Designing an antibody against an HTH-like domain

One target lysine sits between the two chains of the starting antibody, pairing with an aspartate from each. It belongs to a mostly helical site on an HTH-like domain-containing protein from Alphaproteobacteria.

Target: MAFEALVLGLRELHSEAPKGEKVTAIHLFGIRYSAELSTFTMSDLSKIAENAGLSPKYGTEIRKMVRLSRYVEEKIK

Starting antibody Fv: VH: QVQLKQSGAELMKPGASVKISCKATGYTYIPDAIEWVKQRPGHGLEWIGEILPIISDGNYNEKFKGKATLTADTSSNTAYMQLSSLTSEDSAVYYCARGYNDEDDPESLIDMLFWGQGTSVTVSS VL: DIQLTQSPASLSASVGETVTITCRASGNIEDFLAWYQQKQGKSPQLLVYNANSLADGVPSRFSGSGSGTQYSLKINSLQPEDFGNYYCQHDFSDPYTFGGGTKLELK

Predicted structure:
């Protein structure tokens, strides 16, 4: 999956998230796209967050969720 | 209000192991990582690693692999760090810390906002 | 691993002076930098996150700046309560690392 498609995916999940679930949407992004995200560097993850209009610090949160996805999955897709 | 309460000071003999606890009270947000930090006099602060309590999955500074083992018990909201094969180099104050996020402000994510009071470990020579 | 070189290691200053502490990263950390104050016998306290954002309750005389590999903490008009140790820290990548610290003493 291309970098630009991941940026769009993150932006869409975050913008559509209900109030009180905005960070949850970022975490969901990391779980949903974990296979695609697992090959990216931390610099790339930071750039994905930044290009989605978020703090680049959320690259770390995305990586944490990619790790968590080895143990959990979405209940509703 | 989040509070992190650590177990008390430990006086240990070389070669022993010690287990330090860090109990969260007040608000609990299970997906947050718990960070562990070492402070020796004259050596500043060193990040040991972090644990995701929900899965008891630790991510370690390579320097501390084999020395520190991070675990968690979500039923008691308690994280643990075990230090093995203690030497005088392990004499330090150890802190746990966790972050904060405001669901409506993504830039408010902070990794180490709430700190435990510290646990002093002294390894006798 | 990204190393943080903090300077100066120690600093003596008078109340009312302005001081600057610097933190140099061995690689680009993209503003993933925090500053902590630690007083004797206490836990570290967050001052600044994301290079230039003040934590809640931190006086406005503190400010963070910088980008890339070069960052600074500035303290305008030092107060008696500002003495203690200061540390920079990055959370850009594993492992997170701290600077060596700066001891700020009243002259």
């Amino acid at each position: 999956m291309a970098f630009e498609a991941l940026v769009l995916g993150l932006r869409e999940l975050h913008s559509e998230a209900p109030k009180g679930e905005k960070v949850t949407a970022i975490h969901l992004f990391g779980i949903r796209y974990s296979a695609e995200l697992s090959t990216f560097t931390m610099s790339d993850l930071s750039k994905i967050a930044e290009n989605a209009g978020l703090s680049p610090k959320y690259g770390t949160e995305i990586r944490k969720m990619v790790r968590l996805s080895r143990y959990v999955e979405e209940k509703i897709k | 209000q989040v509070q992190l309460k650590q177990s008390g000071a430990e006086l240990m003999k070389p070669g022993a192991s010690v287990k330090i606890s860090c109990k969260a009270t007040g608000y609990t947000y299970i997906p947050d990582a718990i960070e562990w930090v070492k402070q020796r006099p004259g050596h500043g602060l060193e990040w040991i690693g972090e644990i995701l309590p929900i899965i008891s999955d630790g991510n370690y500074n390579e320097k501390f692999k084999g020395k520190a083992t991070l675990t968690a018990d979500t039923s008691s909201n308690t994280a643990y760090m075990q230090l093995s094969s203690l030497t005088s180099e392990d004499s330090a104050v150890y802190y746990c810390a966790r972050g904060y996020n405001d669901e409506d402000d993504p830039e408010s994510l902070i990794d180490m906002l709430f700190w435990g009071q510290g646990t002093s470990v002294t390894v006798s020579s | 691993d990204i190393q943080l070189t903090q300077s100066p290691a120690s600093l003596s200053a008078s109340v009312g002076e302005t001081v600057t502490i610097t933190c140099r990263a061995s690689g680009n950390i993209e503003d993933f930098l925090a500053w902590y104050q630690q007083k004797q016998g206490k836990s570290p306290q967050l001052l600044v996150y994301n290079a230039n954002s003040l934590a809640d309750g931190v006086p406005s005389r503190f400010s963070g700046s910088g980008s890339g590999t070069q960052y600074s903490l500035k303290i305008n008009s030092l107060q008696p309560e500002d003495f203690g140790n200061y540390y920079c820290q990055h959370d850009f990548s594993d492992p997170y690392t701290f600077g060596g610290g700066t001891k700020l003493e009243l002259k």

Every structure and outcome here is computed, and no binding has been measured. Numbering runs sequentially along each chain. Each round changes the template, meaning the best design so far.

Q: Heavy-chain Leu109 rests on target Lys57, Tyr58 and Glu61, heavy-chain Leu52 grazes target Lys64, and heavy-chain Leu113 has no steady contact. What does heavy-chain L52F/L109I/L113A do?

A: Predicted affinity is lower. The model cannot place the antibody reliably, so contacts offer no explanation.

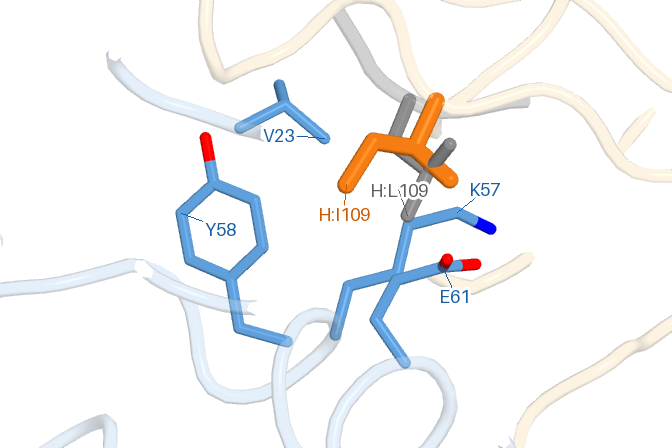
Heavy-chain L109I near target Lys57, Tyr58 and Glu61, with old side chains gray, new ones orange and target residues blue. Only one of the repeated predictions is pictured each time, with dashes for its possible hydrogen bonds; some don't hold up in repeat predictions, and the text doesn't count them.

Q: What about heavy-chain P31L/L52F with light-chain F92Y? Of the old residues, only Leu52 reaches the target, lightly, at Lys64.

A: Again predicted affinity is lower and the binding geometry uncertain. Both rounds share L52F, but neither tests it alone.

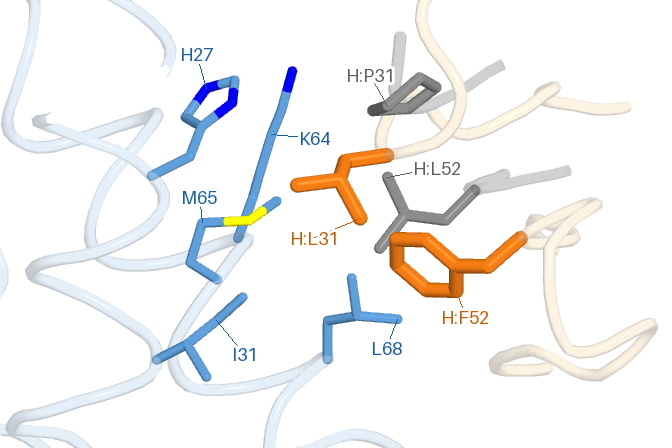
Heavy-chain P31L/L52F near target His27, Lys64, Met65 and Leu68.

Q: Light-chain Asp91 forms a salt bridge with target Lys57, which heavy-chain Ile110 and light-chain Asn50 only brush. What follows from heavy-chain I110T with light-chain N50S/D91G?

A: Predicted affinity is about the same, and the template stays. The bridge goes, while light-chain Phe32 gains target Met42 and Thr60, perhaps compensating.

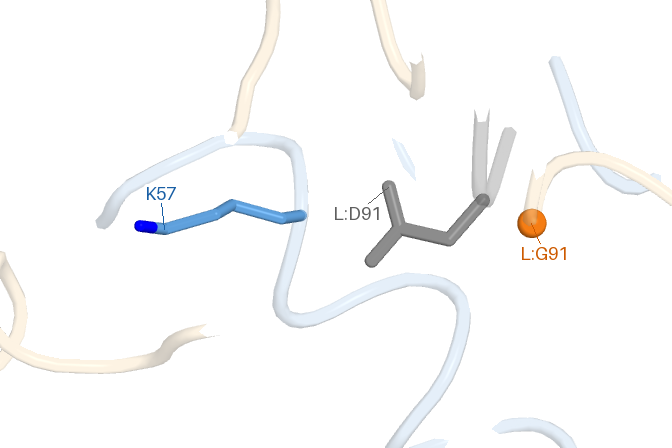
Light-chain D91G beside target Lys57.

Q: Heavy-chain Ala33 and Leu52 skim target Lys64, and heavy-chain Asn101 lies against target Val23. How does heavy-chain A33L/L52F/N101H fare?

A: Predicted affinity is higher, making this the template. Heavy-chain Leu33 meets target Lys64, Phe52 covers target Lys64, Arg67 and Leu68, and His101 keeps target Val23. Larger side chains probably fill space along the target's long basic residues, though Phe52's earlier showings suggest its partners matter.

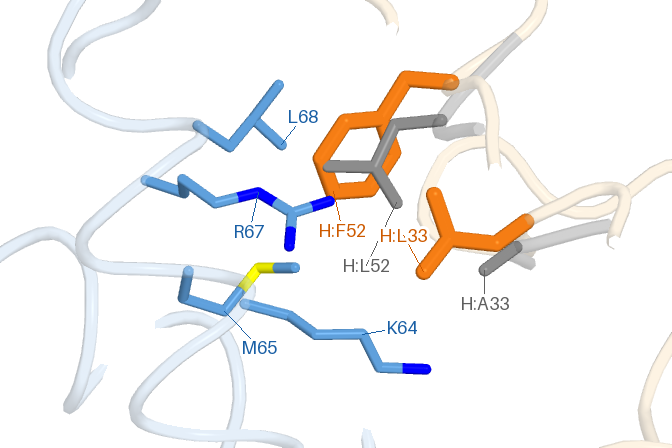
Heavy-chain A33L/L52F near target Lys64, Met65, Arg67 and Leu68.

Q: What happens with heavy-chain L109S alone, replacing the leucine against target Lys57, Tyr58 and Glu61?

A: The result is lower predicted affinity, with no dependable docking. Serine is probably too small and polar to cover the tyrosine ring and neighboring side-chain carbons.

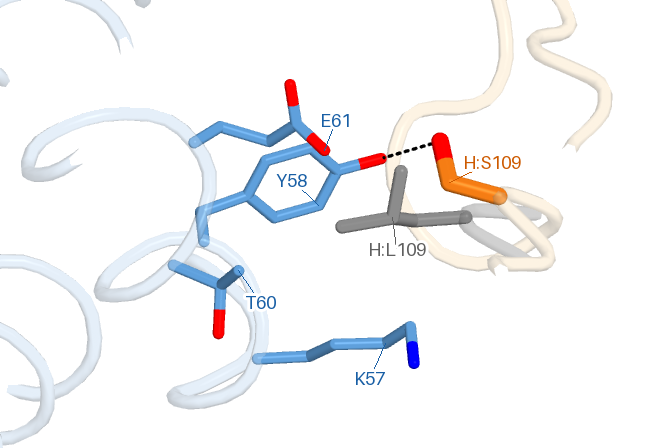
Heavy-chain L109S near target Lys57, Tyr58, Thr60 and Glu61.

Q: Heavy-chain Asp57 hydrogen-bonds to target Tyr71, the heavy-chain Pro106 backbone to target Tyr58, and light-chain Glu30 to target Ser43. What comes of heavy-chain D57N/P106R with light-chain E30L?

A: Predicted affinity is much lower, and the complex is unresolved. Leucine cannot supply glutamate's hydrogen bond, and removing acids while adding arginine may suit this lysine-rich site poorly.

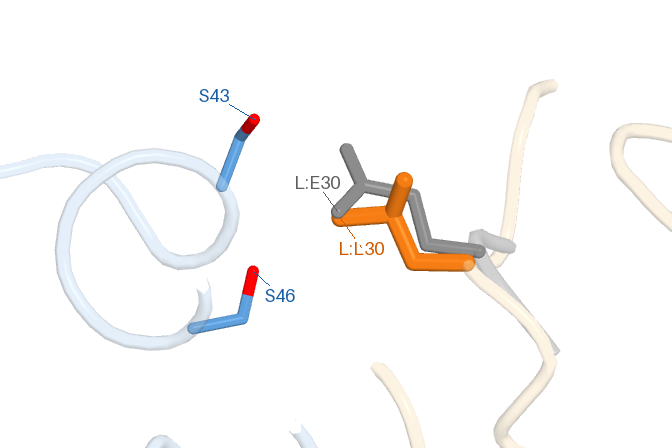
Light-chain E30L near target Ser43 and Ser46, with the variant laid onto the earlier design's pose.

Q: What about heavy-chain D57I/E103Y/L109Y? Asp57 touches target Tyr71, Leu109 sits by target Tyr58, and Glu103 hydrogen-bonds to the target backbone from Lys22 to Thr24.

A: Much lower predicted affinity follows, without a trustworthy structure. Glutamate suits the exposed backbone NH groups at a helix's start, a job tyrosine would likely do badly, though the other changes may contribute.

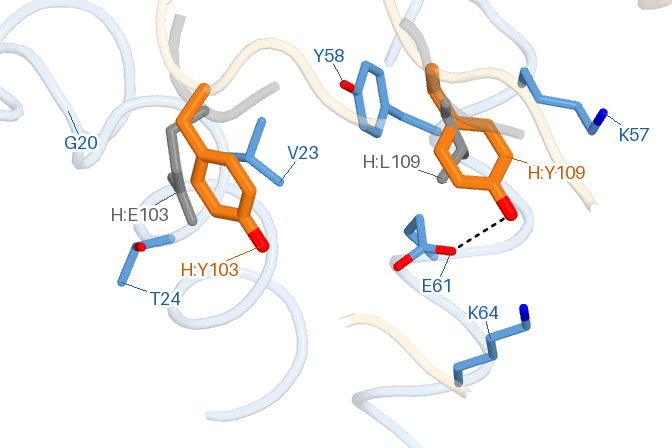
Heavy-chain E103Y/L109Y near target Gly20, Val23, Thr24, Lys57, Tyr58 and Glu61.

Q: Heavy-chain Asp57 bonds to target Tyr71, and light-chain Phe32 spans target Met42, Pro56, Lys57 and Thr60. How does heavy-chain D57P with light-chain F32I compare?

A: Its predicted affinity is higher, and both changes carry forward. Heavy-chain Pro57 leans on target Tyr71, light-chain Ile32 keeps only target Lys57, and light-chain Asp94 loses its bridge to target Arg63. Contacts do not explain the gain, though proline may stiffen its loop.

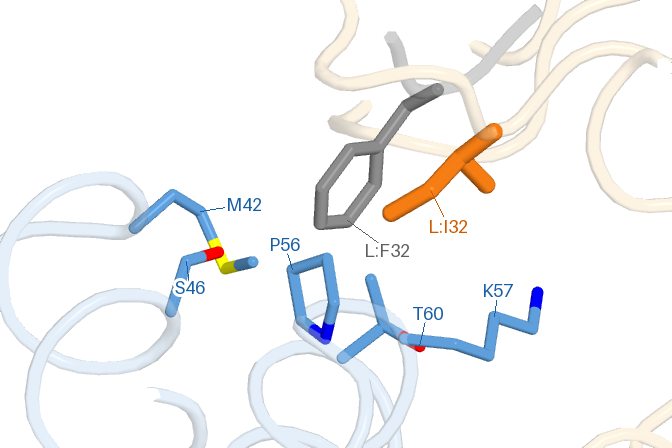
Light-chain F32I near target Met42, Pro56, Lys57 and Thr60.

Q: Heavy-chain Leu33 contacts target Lys64, and light-chain Asp91 pairs with target Lys57. What if both grow, through heavy-chain L33F and light-chain D91E?

A: Predicted affinity is far lower. Heavy-chain Phe33 still meets target Lys64, but light-chain Glu91 trades the bridge for a backbone hydrogen bond with target Thr60, and heavy-chain Tyr29 and Pro31 lose target His27. Since glycine gave up that bridge with little effect, crowding seems likelier than lost charge pairing.

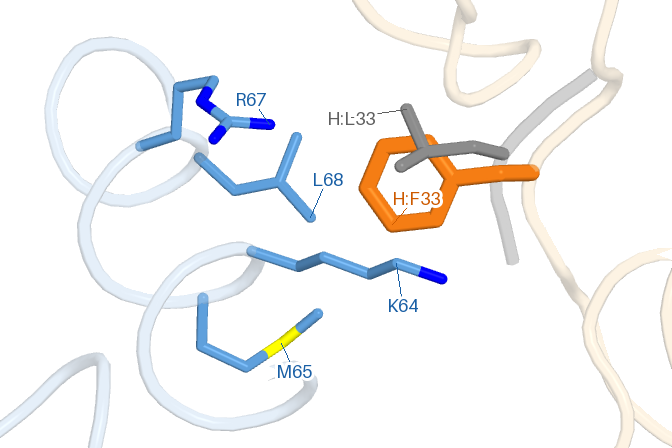
Heavy-chain L33F near target Lys64, Met65, Arg67 and Leu68.

Q: Light-chain Pro95 makes no steady contact with the target. What does P95E do?

A: It gives higher predicted affinity and joins the template. Glu95 makes no steady contact either, but light-chain Asp91 and Tyr96 now engage target Lys64, and light-chain Asp94 regains target Arg63. The effect looks indirect, perhaps through loop shape or added negative charge.

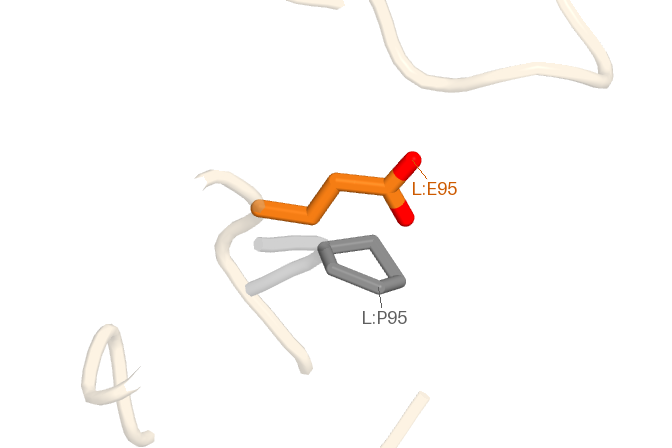
Light-chain P95E, with no target residue close enough to draw.

Q: Heavy-chain Pro106 holds target Tyr58, while light-chain Asp94 bridges to target Arg63. How does heavy-chain P106N with light-chain D94Y fare?

A: Predicted affinity is much lower, with no settled placement. Tyrosine cannot form the salt bridge, but asparagine could also be responsible.

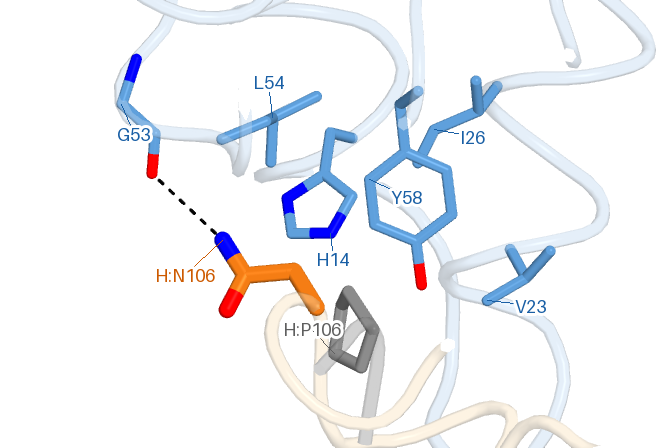
Heavy-chain P106N near target His14, Val23, Ile26 and Tyr58.

Q: What about heavy-chain L109I with light-chain I32F/N52D? Leu109 touches target Lys57, Tyr58 and Glu61, Ile32 touches target Lys57 and Thr60, and Asn52 has no steady partner.

A: This combination has lower predicted affinity. Heavy-chain Ile109 keeps its neighbors and light-chain Phe32 adds target Ser46 and Pro56, but heavy-chain contacts with target Thr24 and Leu68 loosen. Isoleucine's different branching might shift the loop, though it is not tested alone.

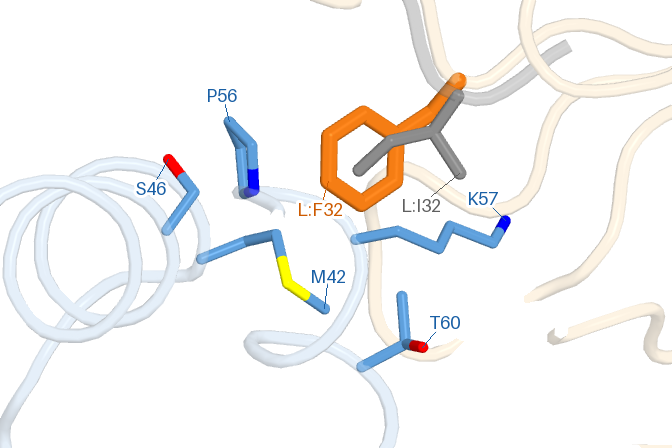
Light-chain I32F near target Ser46, Pro56, Lys57 and Thr60.

Q: Heavy-chain Phe52 covers target Lys64, Arg67 and Leu68, heavy-chain Asp111 bridges target Lys57 and Lys64, and light-chain Asp94 pairs with target Arg63. What follows from heavy-chain F52L/D111E with light-chain D94E?

A: Predicted affinity is far lower, and no convincing complex emerges. The charges are preserved, so longer acids or the missing ring may spoil the fit.

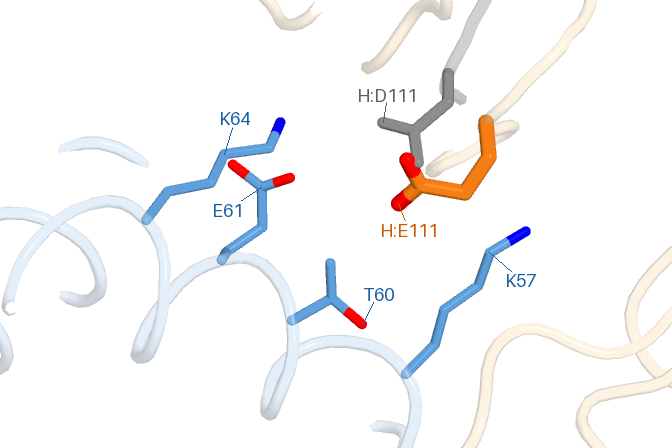
Heavy-chain D111E near target Lys57, Thr60, Glu61 and Lys64.

Q: Heavy-chain Pro31 now touches target His27, Met65 and Leu68. What does P31L do by itself?

A: Predicted affinity is essentially unchanged, so the template stays. Heavy-chain Leu31 keeps target His27 and Met65, while heavy-chain Ile55 picks up target Leu68. Either nonpolar residue seems acceptable.

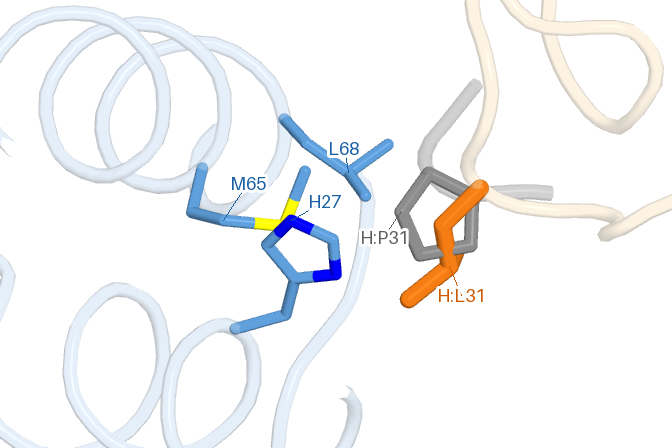
Heavy-chain P31L near target His27, Met65 and Leu68.

Q: Heavy-chain Asp102 grazes target Val23, heavy-chain Glu107 target Ser55, and light-chain Asn50 target Ser55 and Lys57. How does heavy-chain D102S/E107I with light-chain N50L compare?

A: It comes out with much lower predicted affinity. Light-chain Leu50 settles against target Lys57, but heavy-chain Tyr29 loses its hydrogen bond to target His27. Even peripheral acids may help attract this basic site.

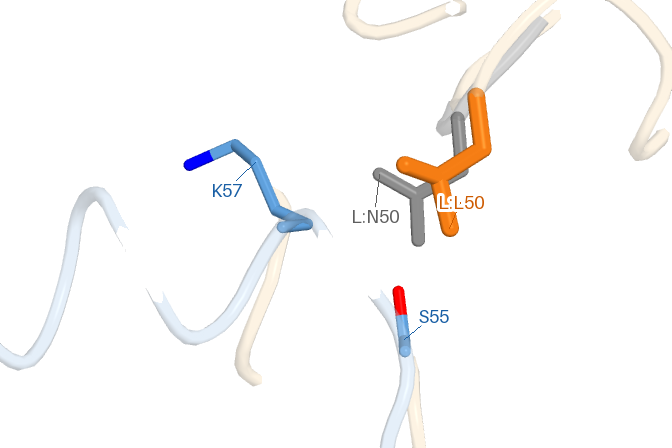
Light-chain N50L near target Ser55 and Lys57.

Q: What about heavy-chain I30R/D102K/D111E? Ile30 brushes target Leu68, Asp102 brushes target Val23, and Asp111 pairs with target Lys57 and Lys64.

A: Predicted affinity is far lower. Heavy-chain Glu111 keeps only the bridge to target Lys64, and contacts with target His27 disappear. Added positive charge and the longer acid are both plausible causes.

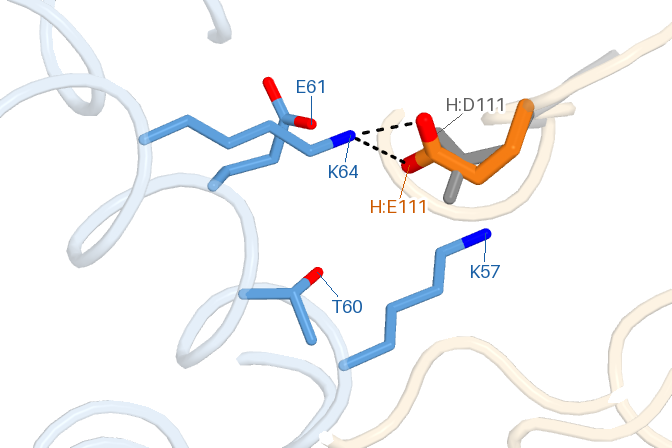
Heavy-chain D111E near target Lys57, Glu61 and Lys64.

Q: Heavy-chain Pro31 meets target His27, Met65 and Leu68, heavy-chain Pro106 holds target Tyr58, and light-chain Ile32 touches target Lys57 and Thr60. What comes of heavy-chain P31L/P106S with light-chain I32F?

A: Predicted affinity is higher, giving a new template. Heavy-chain Ser106 keeps target Tyr58 and hydrogen-bonds to target His14. Light-chain Phe32 adds target Met42, Ser46 and Pro56, although light-chain Asp91 and Tyr96 release target Lys64. P31L alone was neutral, so serine's small hydroxyl group or the restored ring may explain the gain.

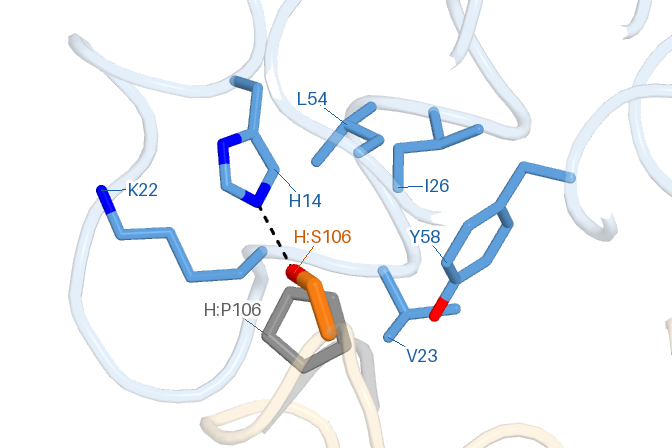
Heavy-chain P106S near target His14, Val23, Ile26 and Tyr58.

This is the best design overall, with a confidently modelled interface and much higher predicted affinity than the start. It carries heavy-chain P31L/A33L/L52F/D57P/N101H/P106S and light-chain P95E.

Final antibody Fv: VH: QVQLKQSGAELMKPGASVKISCKATGYTYILDLIEWVKQRPGHGLEWIGEIFPIISPGNYNEKFKGKATLTADTSSNTAYMQLSSLTSEDSAVYYCARGYHDEDDSESLIDMLFWGQGTSVTVSS VL: DIQLTQSPASLSASVGETVTITCRASGNIEDFLAWYQQKQGKSPQLLVYNANSLADGVPSRFSGSGSGTQYSLKINSLQPEDFGNYYCQHDFSDEYTFGGGTKLELK

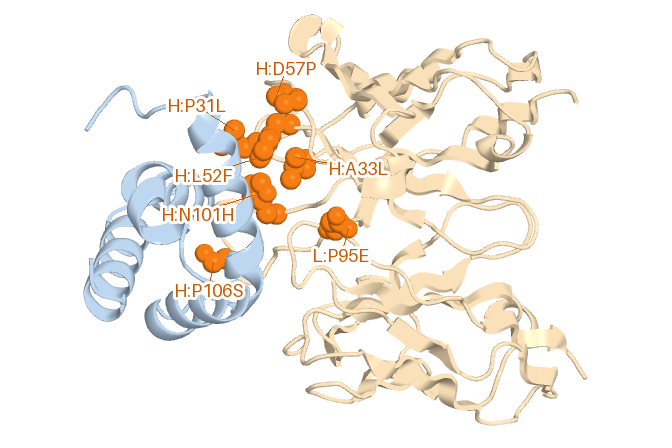
The whole final complex, with the target pale blue, the antibody pale orange and side chains differing from the start as orange spheres.

For this target, the predictions favor well-placed acids: heavy-chain Asp111 between target Lys57 and Lys64, light-chain Asp94 by target Arg63 and Arg67, and heavy-chain Glu103 against the target backbone at Lys22 to Thr24. Light-chain Glu95 helps indirectly, while the light-chain Asp91 bridge appears dispensable.

They also favor nonpolar cover: heavy-chain Leu109 by target Tyr58, heavy-chain Leu33 and Phe52 around target Lys64, and heavy-chain Pro57 on target Tyr71. Small, polar heavy-chain Ser106 suits target His14, and light-chain position 32 accepts phenylalanine or isoleucine, depending on its companions.

The predictions argue against shrinking heavy-chain Leu109 to serine. More tentatively, because these changes came in groups, they argue against adding positive charge, stripping several acids, lengthening interface aspartates, or putting aromatic rings at heavy-chain positions 33, 103 and 109.